A tryptophan, set in a short helix among aromatic and aliphatic neighbors, is the landmark of this site on FK506-binding protein 1A, a eukaryotic prolyl isomerase. The binder is a nanobody (VHH), whose three variable loops are called CDR1, CDR2 and CDR3.

Target sequence: MGVTKELKSPGNGVDFPKKGDFVTIHYTGRLTDGSKFDSSVDRNEPFQTQIGTGRVIKGWDEGVPQMSLGEKAVLTITPDYGYGARGFPPVIPGNSTLIFEVELLGINNKRA

Starting nanobody: QVQLQESGGGLVQPGSSLRLSCAASGFTFDFYFMHWVRQAPGKGPEWVSIITADEGKTNYATSVKGRFSISRDNPSKTLYLQMNSLRPEDSAVYYCARFKHVVAQLNALSGSDYRGQGTQVTVSS

Computed backbone of the complex, before any changes:
């Protein structure tokens, strides 16, 4: 379970993030009722993070490496791969499934 | 450039109140959740409180709930922490932080843009 990926637009199919890579991503996160809790797109400010090293929720650490450079996908993340029973009050209730629209814009110095 | 400047700390007696301020610049303050973190000598950072960007929703660590109140004034780009009924265990350097991304793991030092020097609060009889 944990995280599932639904392809929305293909990437280059060859460059995938590895553990420790820095990824550059645009995302929008929603709860299952459709309410948005965060978006880098709204801020026009791509998010950069090291992947596979626990700097982001588990659903991203396992889901983002499945995306190739330039890919757009939806990641659906069960609570145990997100914020669990505690949630992230007041924004994310406990036991929330998280739905992220994600675009992989860069891996280290490579750009889509 | 992101800048955060904390102020309002001091040496006070138990039961006193203090109001901390955090002046922010270099980013669109209204777009970001803000939070307070504290660090006592010999301890790791402890999250204290968070406030959402536009809704005014708040949450608190259990150790301060009912005594501390977080607020913000978006036009003046200022974050506040009202601390009432202070106890010796509240003694720490208090930092304000911009919460960058919800997807990032929450703790006092990651997931947050932690830029200020902090303001010292000392509660001692």
């Amino acid at each position: 379970m944990g995280v599932t990926k639904e392809l929305k637009s293909p990437g280059n199919g060859v460059d995938f993030p590895k553990k420790g890579d820095f990824v550059t991503i645009h995302y929008t996160g929603r709860l299952t009722d459709g309410s948005k809790f965060d978006s880098s797109v709204d801020r026009n400010e791509p998010f950069q993070t090291q992947i596979g090293t626990g700097r982001v929720i588990k659903g991203w650490d396992e889901g983002v490496p499945q995306m190739s450079l330039g890919e757009k996908a939806v990641l659906t993340i069960t609570p145990d791969y997100g914020y669990g029973a505690r949630g992230f009050p007041p924004v994310i209730p406990g036991n929330s499934t998280l739905i992220f629209e994600v675009e992989l814009l860069g891996i280290n110095n490579k750009r889509a | 450039q992101v800048q955060l400047q904390e102020s309002g700390g001091g040496l006070v007696q138990p039961g006193s109140s203090l109001r901390l301020s955090c002046a922010a610049s270099g980013f669109t303050f209204d777009f970001y959740f803000m939070h307070w973190v504290r660090q006592a000598p010999g301890k790791g950072p402890e999250w204290v409180s968070i406030i959402t960007a536009d809704e005014g929703k708040t949450n608190y660590a259990t150790s301060v709930k009912g005594r501390f109140s977080i607020s913000r004034d978006n036009p003046s780009k200022t974050l506040y922490l009202q601390m009432n009924s202070l106890r010796p265990e509240d003694s720490a350097v208090y930092y304000c932080a911009r919460f960058k991304h919800v997807v990032a793991q929450l703790n006092a030092l990651s997931g947050s843009d932690y830029r200020g020097q902090g303001t010292q609060v000392t509660v001692s009889s």

All structures here are computed rather than measured, so every effect on binding is a prediction. Residues are numbered sequentially along each chain, not by an antibody scheme. Each design is built on, and compared with, the best one so far, called the baseline. The first baseline is the starting nanobody, which cannot be placed on the target with confidence.

## Design 1: A108E

A108E, in CDR3, has a neutral predicted effect. The new Glu108 forms a salt bridge with target Arg86, which alanine cannot do. That pairing alone brings no clear advantage, and the baseline stays.

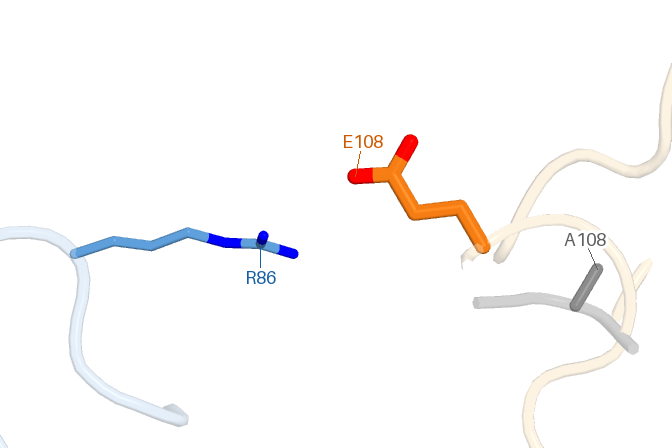
A108E beside target Arg86, with the old binder laid onto the new pose; in the close-ups, old side chains are gray, new ones orange and target residues blue. These views use one predicted model apiece and draw its polar contacts as dashes; some don't hold up in repeat predictions, and the text doesn't count them.

## Design 2: F33N and K57R

The calculation is indifferent to F33N in CDR1 combined with K57R in CDR2. One edit trades an aromatic ring for a small amide, and the other keeps a positive charge. The pose remains uncertain, leaving no contacts to interpret, and the baseline is unchanged.

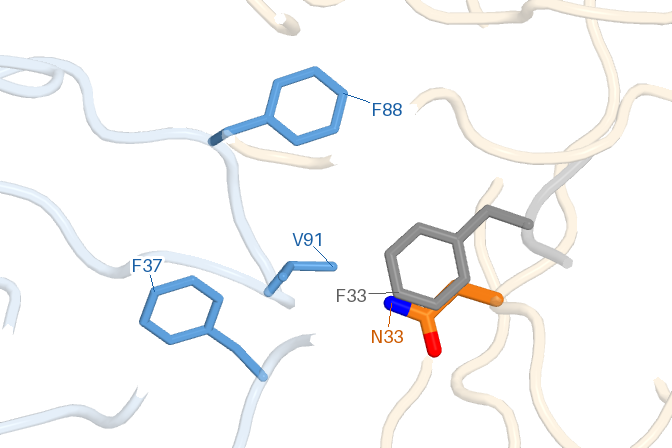
F33N with target Phe37, Phe88 and Val91.

## Design 3: Q105M

Q105M, in CDR3, leaves the prediction about where it was. Met105 rests against target Phe88 and hydrogen-bonds through its backbone to target Tyr83. Methionine suits an aromatic neighbor, but a backbone bond does not require it, and the binder keeps Gln105.

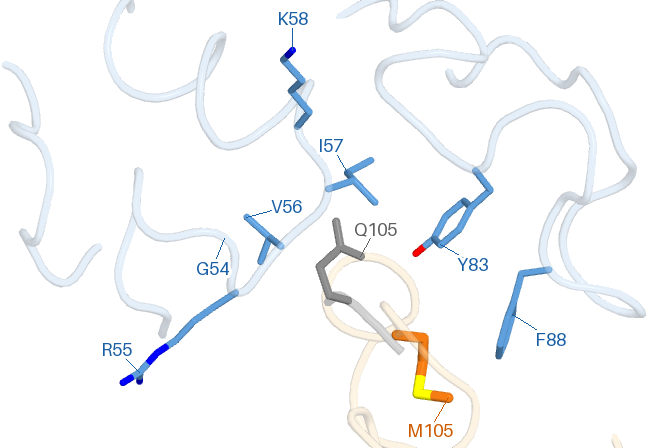
Q105M with target Gly54 to Lys58, Tyr83 and Phe88.

## Design 4: I50M

The predicted effect of I50M, in CDR2, is negative. A branched hydrophobic side chain becomes longer and more flexible, but with neither version reliably placed, contacts cannot explain the loss. The binder retains Ile50.

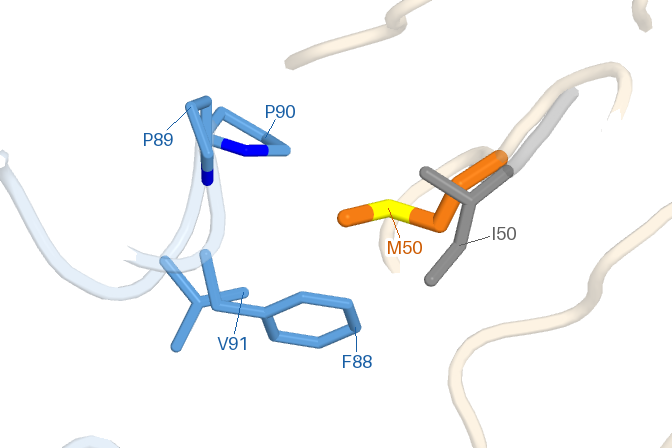
I50M with target Phe88, Pro89, Pro90 and Val91.

## Design 5: H101K

H101K, in CDR3, is disfavored by the calculation. It replaces a compact, mostly neutral ring with a flexible cation. There is no dependable pose to show whether shape or charge is responsible, and His101 stays.

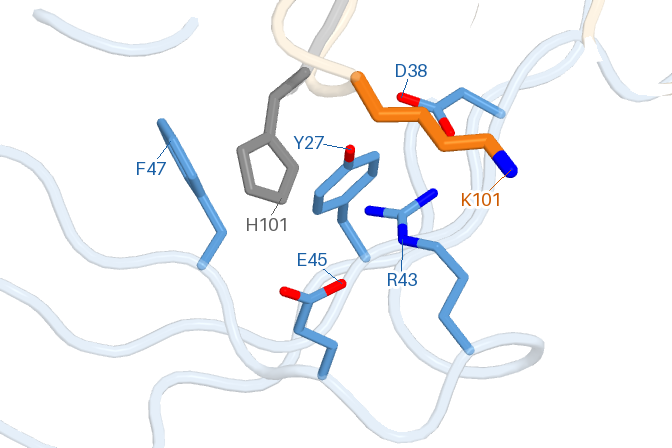
H101K with target Tyr27, Asp38, Arg43, Glu45 and Phe47.

## Design 6: Y32L

For Y32L, in CDR1, the predicted effect is negative. Leucine lacks both the flat ring and the hydroxyl of tyrosine, though the uncertain poses leave the cause open. Tyr32 is kept.

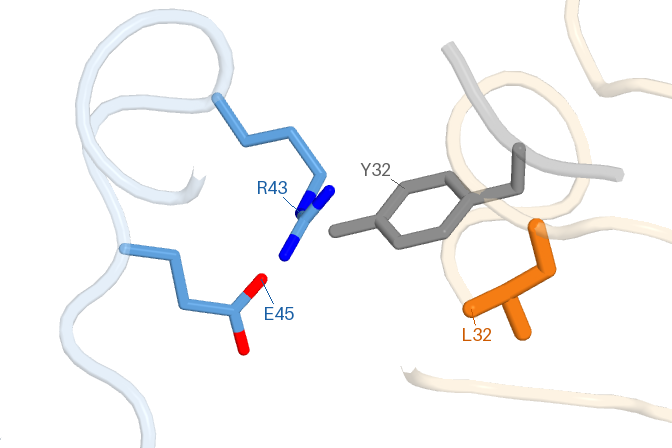
Y32L with target Arg43 and Glu45.

## Design 7: F99N

F99N, near the start of CDR3, makes little predicted difference. Exchanging the bulky ring for a small polar group leaves the nanobody without a settled pose, so the starting sequence remains the baseline.

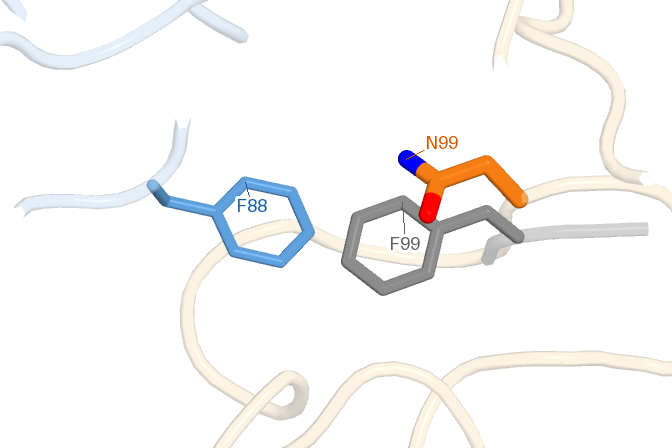
F99N with target Phe88.

## Design 8: F33N, K57R and A108E

Together, F33N, K57R and A108E are favored by the calculation. Where the baseline has no reliable pose, binder Arg57 now lies against target Pro90 and hydrogen-bonds to its backbone. Binder Glu108 forms a salt bridge with target Arg86 and leans on Phe88, while binder Asn33 only grazes target Val91.

Neither A108E alone nor the other two edits as a pair improved the prediction, so the gain appears to depend on combining them. Holding the same target loop from both CDR2 and CDR3 may help settle the pose. All three edits enter the baseline.

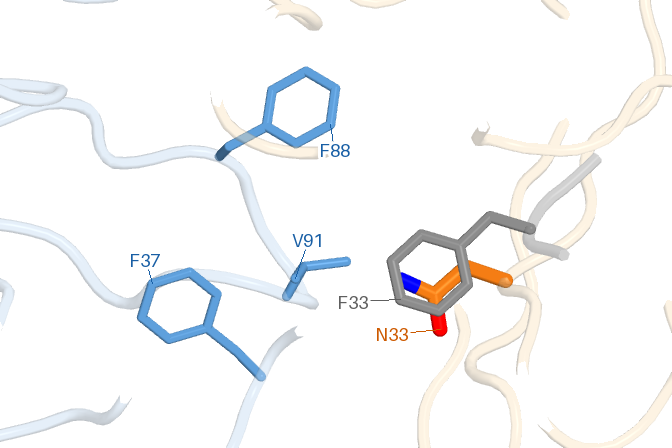
F33N with target Phe37, Phe88 and Val91.

## Design 9: F31L and S112L

F31L in CDR1 and S112L in CDR3 have a positive predicted effect. The old Phe31 sits against target Asp42, whereas Leu31 meets target Arg43, whose aliphatic stem can suit a hydrophobic partner. Binder position 112 has no persistent target contact before or after.

Elsewhere, binder His101 gains packing against target Tyr27, binder Phe99 leaves target Phe88, and binder Lys100 loses its salt bridge to target Glu45. The interface seems to readjust, and neither edit can be credited alone. Both are carried forward.

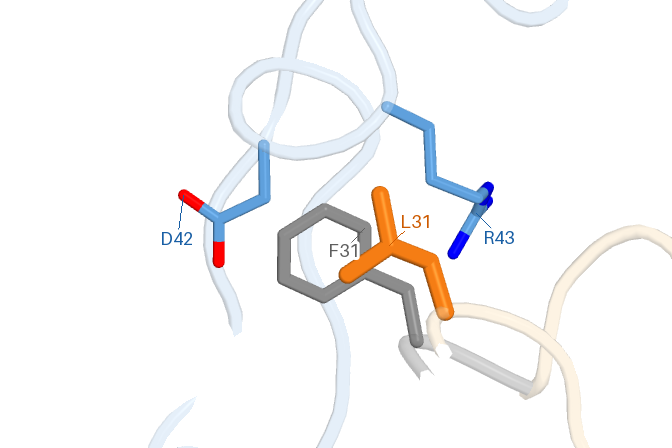
F31L with target Asp42 and Arg43.

## Design 10: F99A

The calculation strongly favors F99A. In the baseline, this CDR3 phenylalanine presses against target Asp38, while Ala99 makes no lasting contact with the target.

A bulky nonpolar ring is a poor partner for a carboxylate, and removing it may let the loop seat more comfortably. F99N also removed the ring, without benefit, but it introduced a polar group and did so in a nanobody with no settled pose. The gain may therefore depend on alanine itself or on the edits already in place. Ala99 joins the baseline.

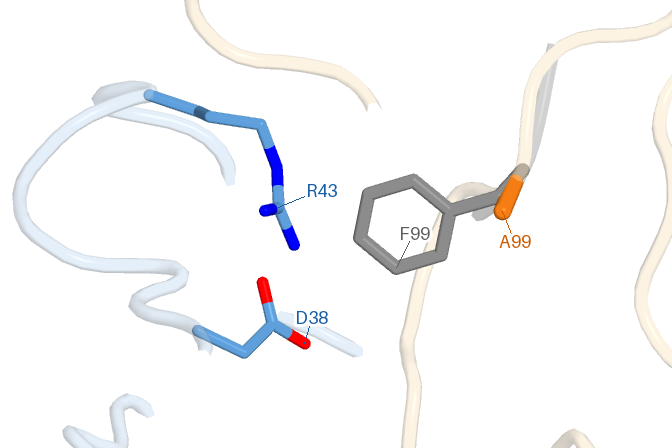
F99A with target Asp38 and Arg43.

## Design 11: V102I

V102I, in CDR3, is neutral in the calculation. Val102 nestles among target Phe37, Asp38, Tyr83 and Val91, with its backbone hydrogen-bonded to Asp38 and Tyr83. Isoleucine preserves all of this and also reaches target Phe88. The extra carbon seems to be tolerated without reward, so Val102 stays.

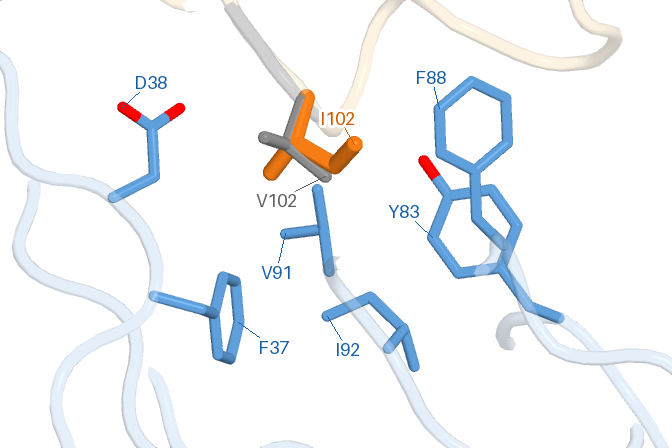
V102I with target Phe37, Asp38, Tyr83, Phe88, Val91 and Ile92.

## Design 12: L106Q

With L106Q, in CDR3, the predicted effect is negative. Leu106 lies along target Arg55, Val56 and Ile57. Glutamine gives up that packing for hydrogen bonds to the backbone of target Gly54 and Val56. Such bonds largely replace ones made with water, so they probably do not repay the lost hydrophobic contact. The baseline keeps leucine.

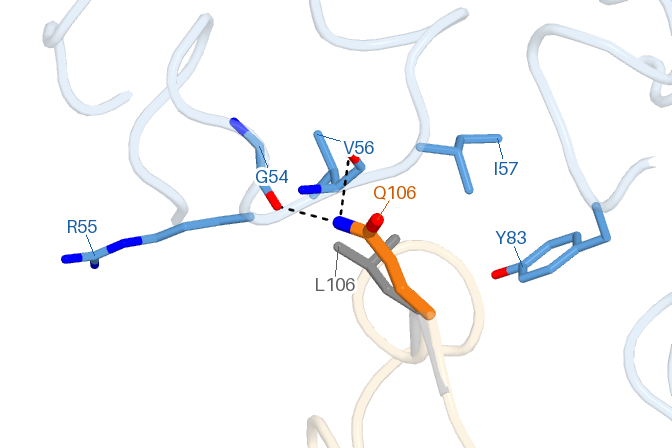
L106Q with target Gly54, Arg55, Val56, Ile57 and Tyr83.

## Design 13: E108P

E108P is disfavored by the calculation. In the current baseline, Glu108 no longer shows its salt bridge and merely brushes target Phe88, as does proline. The contacts thus do not explain the result. Proline may constrain the CDR3 backbone unfavorably, and Glu108 is retained.

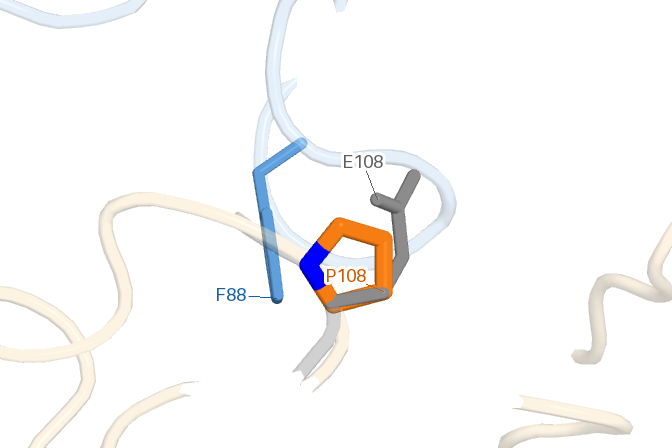
E108P with target Phe88.

## Design 14: N33G and V103L

Pairing N33G in CDR1 with V103L in CDR3 has a strongly negative predicted effect. Binder Val103 fits against target Phe47, Ile57, Trp60 and Phe100, and shares a backbone-to-backbone hydrogen bond with Ile57. Leucine keeps these contacts and extends to target Tyr27 and Val56. At binder position 33, glycine loses asparagine's light touch on target Val91.

A longer reach need not mean a better fit. Leucine may crowd the pocket, or glycine may loosen CDR1, and this design cannot separate the two. Neither edit is kept.

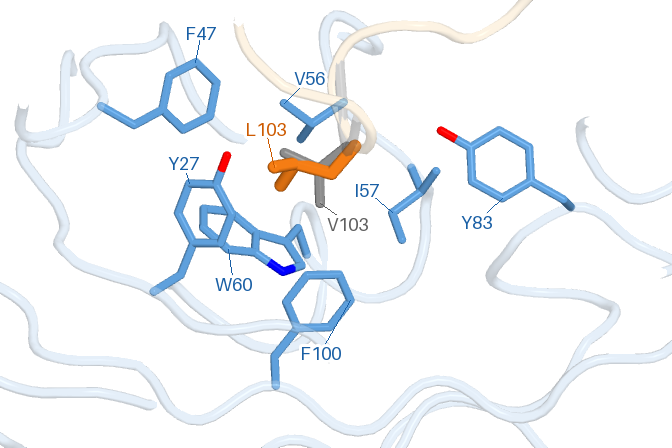
V103L with target Tyr27, Phe47, Val56, Ile57, Trp60, Tyr83 and Phe100.

## Design 15: N33D, V102D and L106I

The combination of N33D, V102D and L106I is strongly disfavored by the calculation. Binder Asp102 keeps valine's backbone hydrogen bonds, but loses the packing against target Tyr83 and Val91 and brings a negative charge close to target Asp38. Binder Gln105 also loses its backbone bond to target Tyr83.

Binder Asp33 and Ile106 contact the same residues as their predecessors. Charge repulsion and lost packing at position 102 are therefore the likeliest explanation, although that edit is not tested alone. The baseline stands.

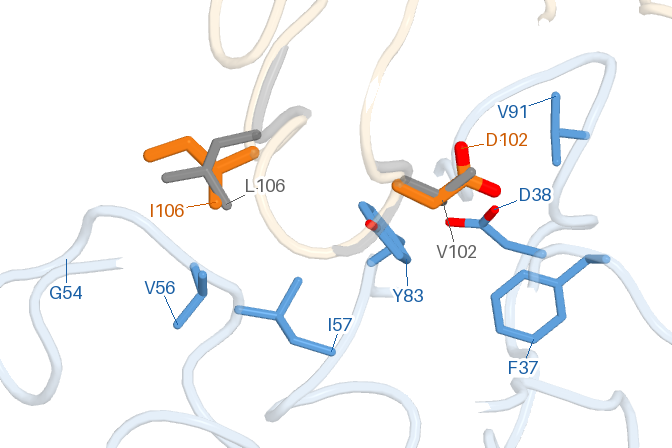
V102D and L106I with target Phe37, Asp38, Gly54, Val56, Ile57, Tyr83 and Val91.

## Design 16: R57K, H101D and Q105A

R57K, H101D and Q105A give a negative predicted effect. Binder Lys57 still touches target Pro90 but lacks arginine's hydrogen bond. Binder His101 hydrogen-bonds to target Tyr27 and Arg43 and rests against Tyr27 and Phe47. Aspartate keeps the contacts with both aromatics and forms a salt bridge with Arg43, but sits near the like charge of target Asp38.

Binder Ala105 retains glutamine's contacts with target Tyr83 and Phe88. Nearby, binder Ala104 gains packing against target Phe47, while binder Lys100 loses its backbone bond to target Arg43. Repulsion and lost hydrogen bonds may together outweigh the new salt bridge. None of the edits is adopted.

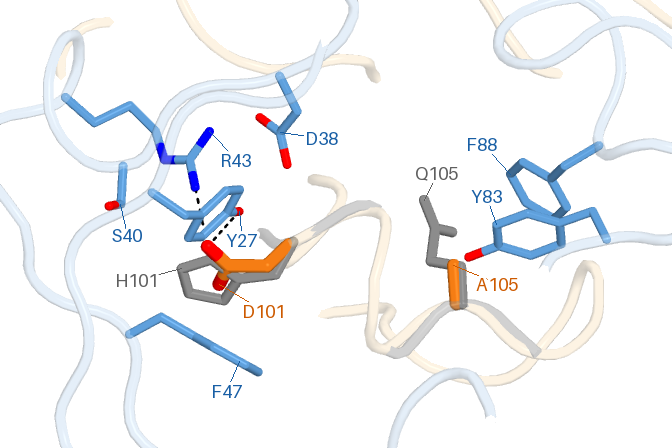
H101D and Q105A with target Tyr27, Asp38, Ser40, Arg43, Phe47, Tyr83 and Phe88.

## Design 17: V103N, A104Q and L106R

The calculation strongly disfavors V103N, A104Q and L106R, all in CDR3. Binder Asn103 keeps the backbone bond to target Ile57 but no longer packs against it, and places a polar amide among target Phe47, Trp60 and Phe100. Binder Gln104 settles against target Phe47, where alanine only skims Phe47, Arg55 and Val56. Binder Arg106 contacts target Gly54 and Val56 and hydrogen-bonds to the Gly54 backbone, losing leucine's packing against Arg55 and Ile57.

Burying polar groups against hydrophobic surface is a plausible cost, though it cannot be assigned to one edit. The baseline is unchanged.

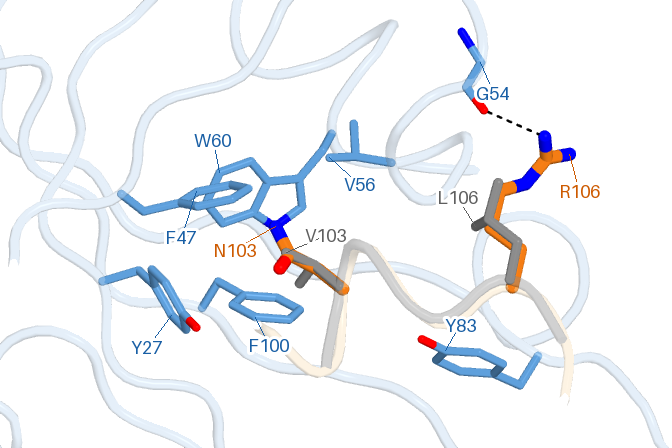
V103N and L106R with target Tyr27, Phe47, Gly54, Val56, Trp60, Tyr83 and Phe100.

## The resulting nanobody

Design 10 is the best of the series, carrying F31L, F33N, K57R, F99A, A108E and S112L. The calculation strongly favors it over the start, and its interface is predicted with confidence.

Final sequence: QVQLQESGGGLVQPGSSLRLSCAASGFTFDLYNMHWVRQAPGKGPEWVSIITADEGRTNYATSVKGRFSISRDNPSKTLYLQMNSLRPEDSAVYYCARAKHVVAQLNELSGLDYRGQGTQVTVSS

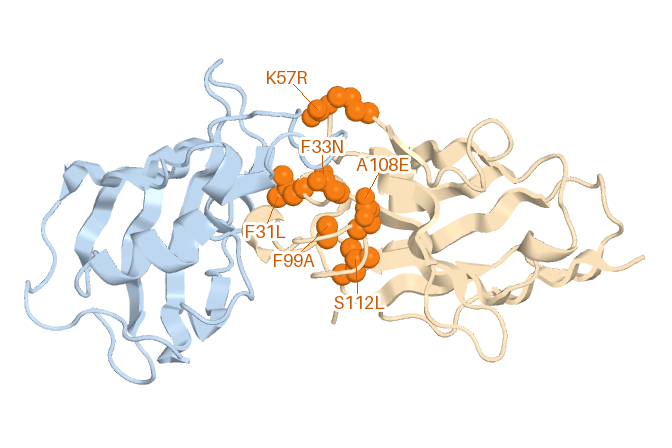
The whole final complex, with the target pale blue, the binder pale orange and the side chains that differ from the start as orange spheres.

## What this target wants from a binder

The predictions favor a CDR3 that presents compact hydrophobic side chains and makes hydrogen bonds through its backbone. Binder Val103 occupies the aromatic pocket around target Trp60, valine or isoleucine at binder position 102 fits beside target Phe37 and Tyr83, and binder Leu106 covers target Arg55 to Ile57. Binder His101 offers a hydrogen-bonding ring to target Tyr27 and Arg43, while binder Lys100 and Gln105 add backbone bonds. At binder position 99, alanine is much preferred to phenylalanine.

Around the rim, the favored arrangement sets binder Leu31 and Tyr32 against target Arg43, with the tyrosine also bonding to target Glu45. Binder Ile50 and Arg57 meet target Pro90, with Arg57 favored in the company of binder Asn33 and Glu108.

The predictions argue against glutamine at binder position 106 and proline at 108 and, in the starting background, against Leu32, Met50 and Lys101. With less certainty, because the edits come in groups, they also discourage negative charge near target Asp38 and a larger or polar side chain at binder position 103. An added contact is not enough by itself: the favored designs match size and polarity to each part of the site.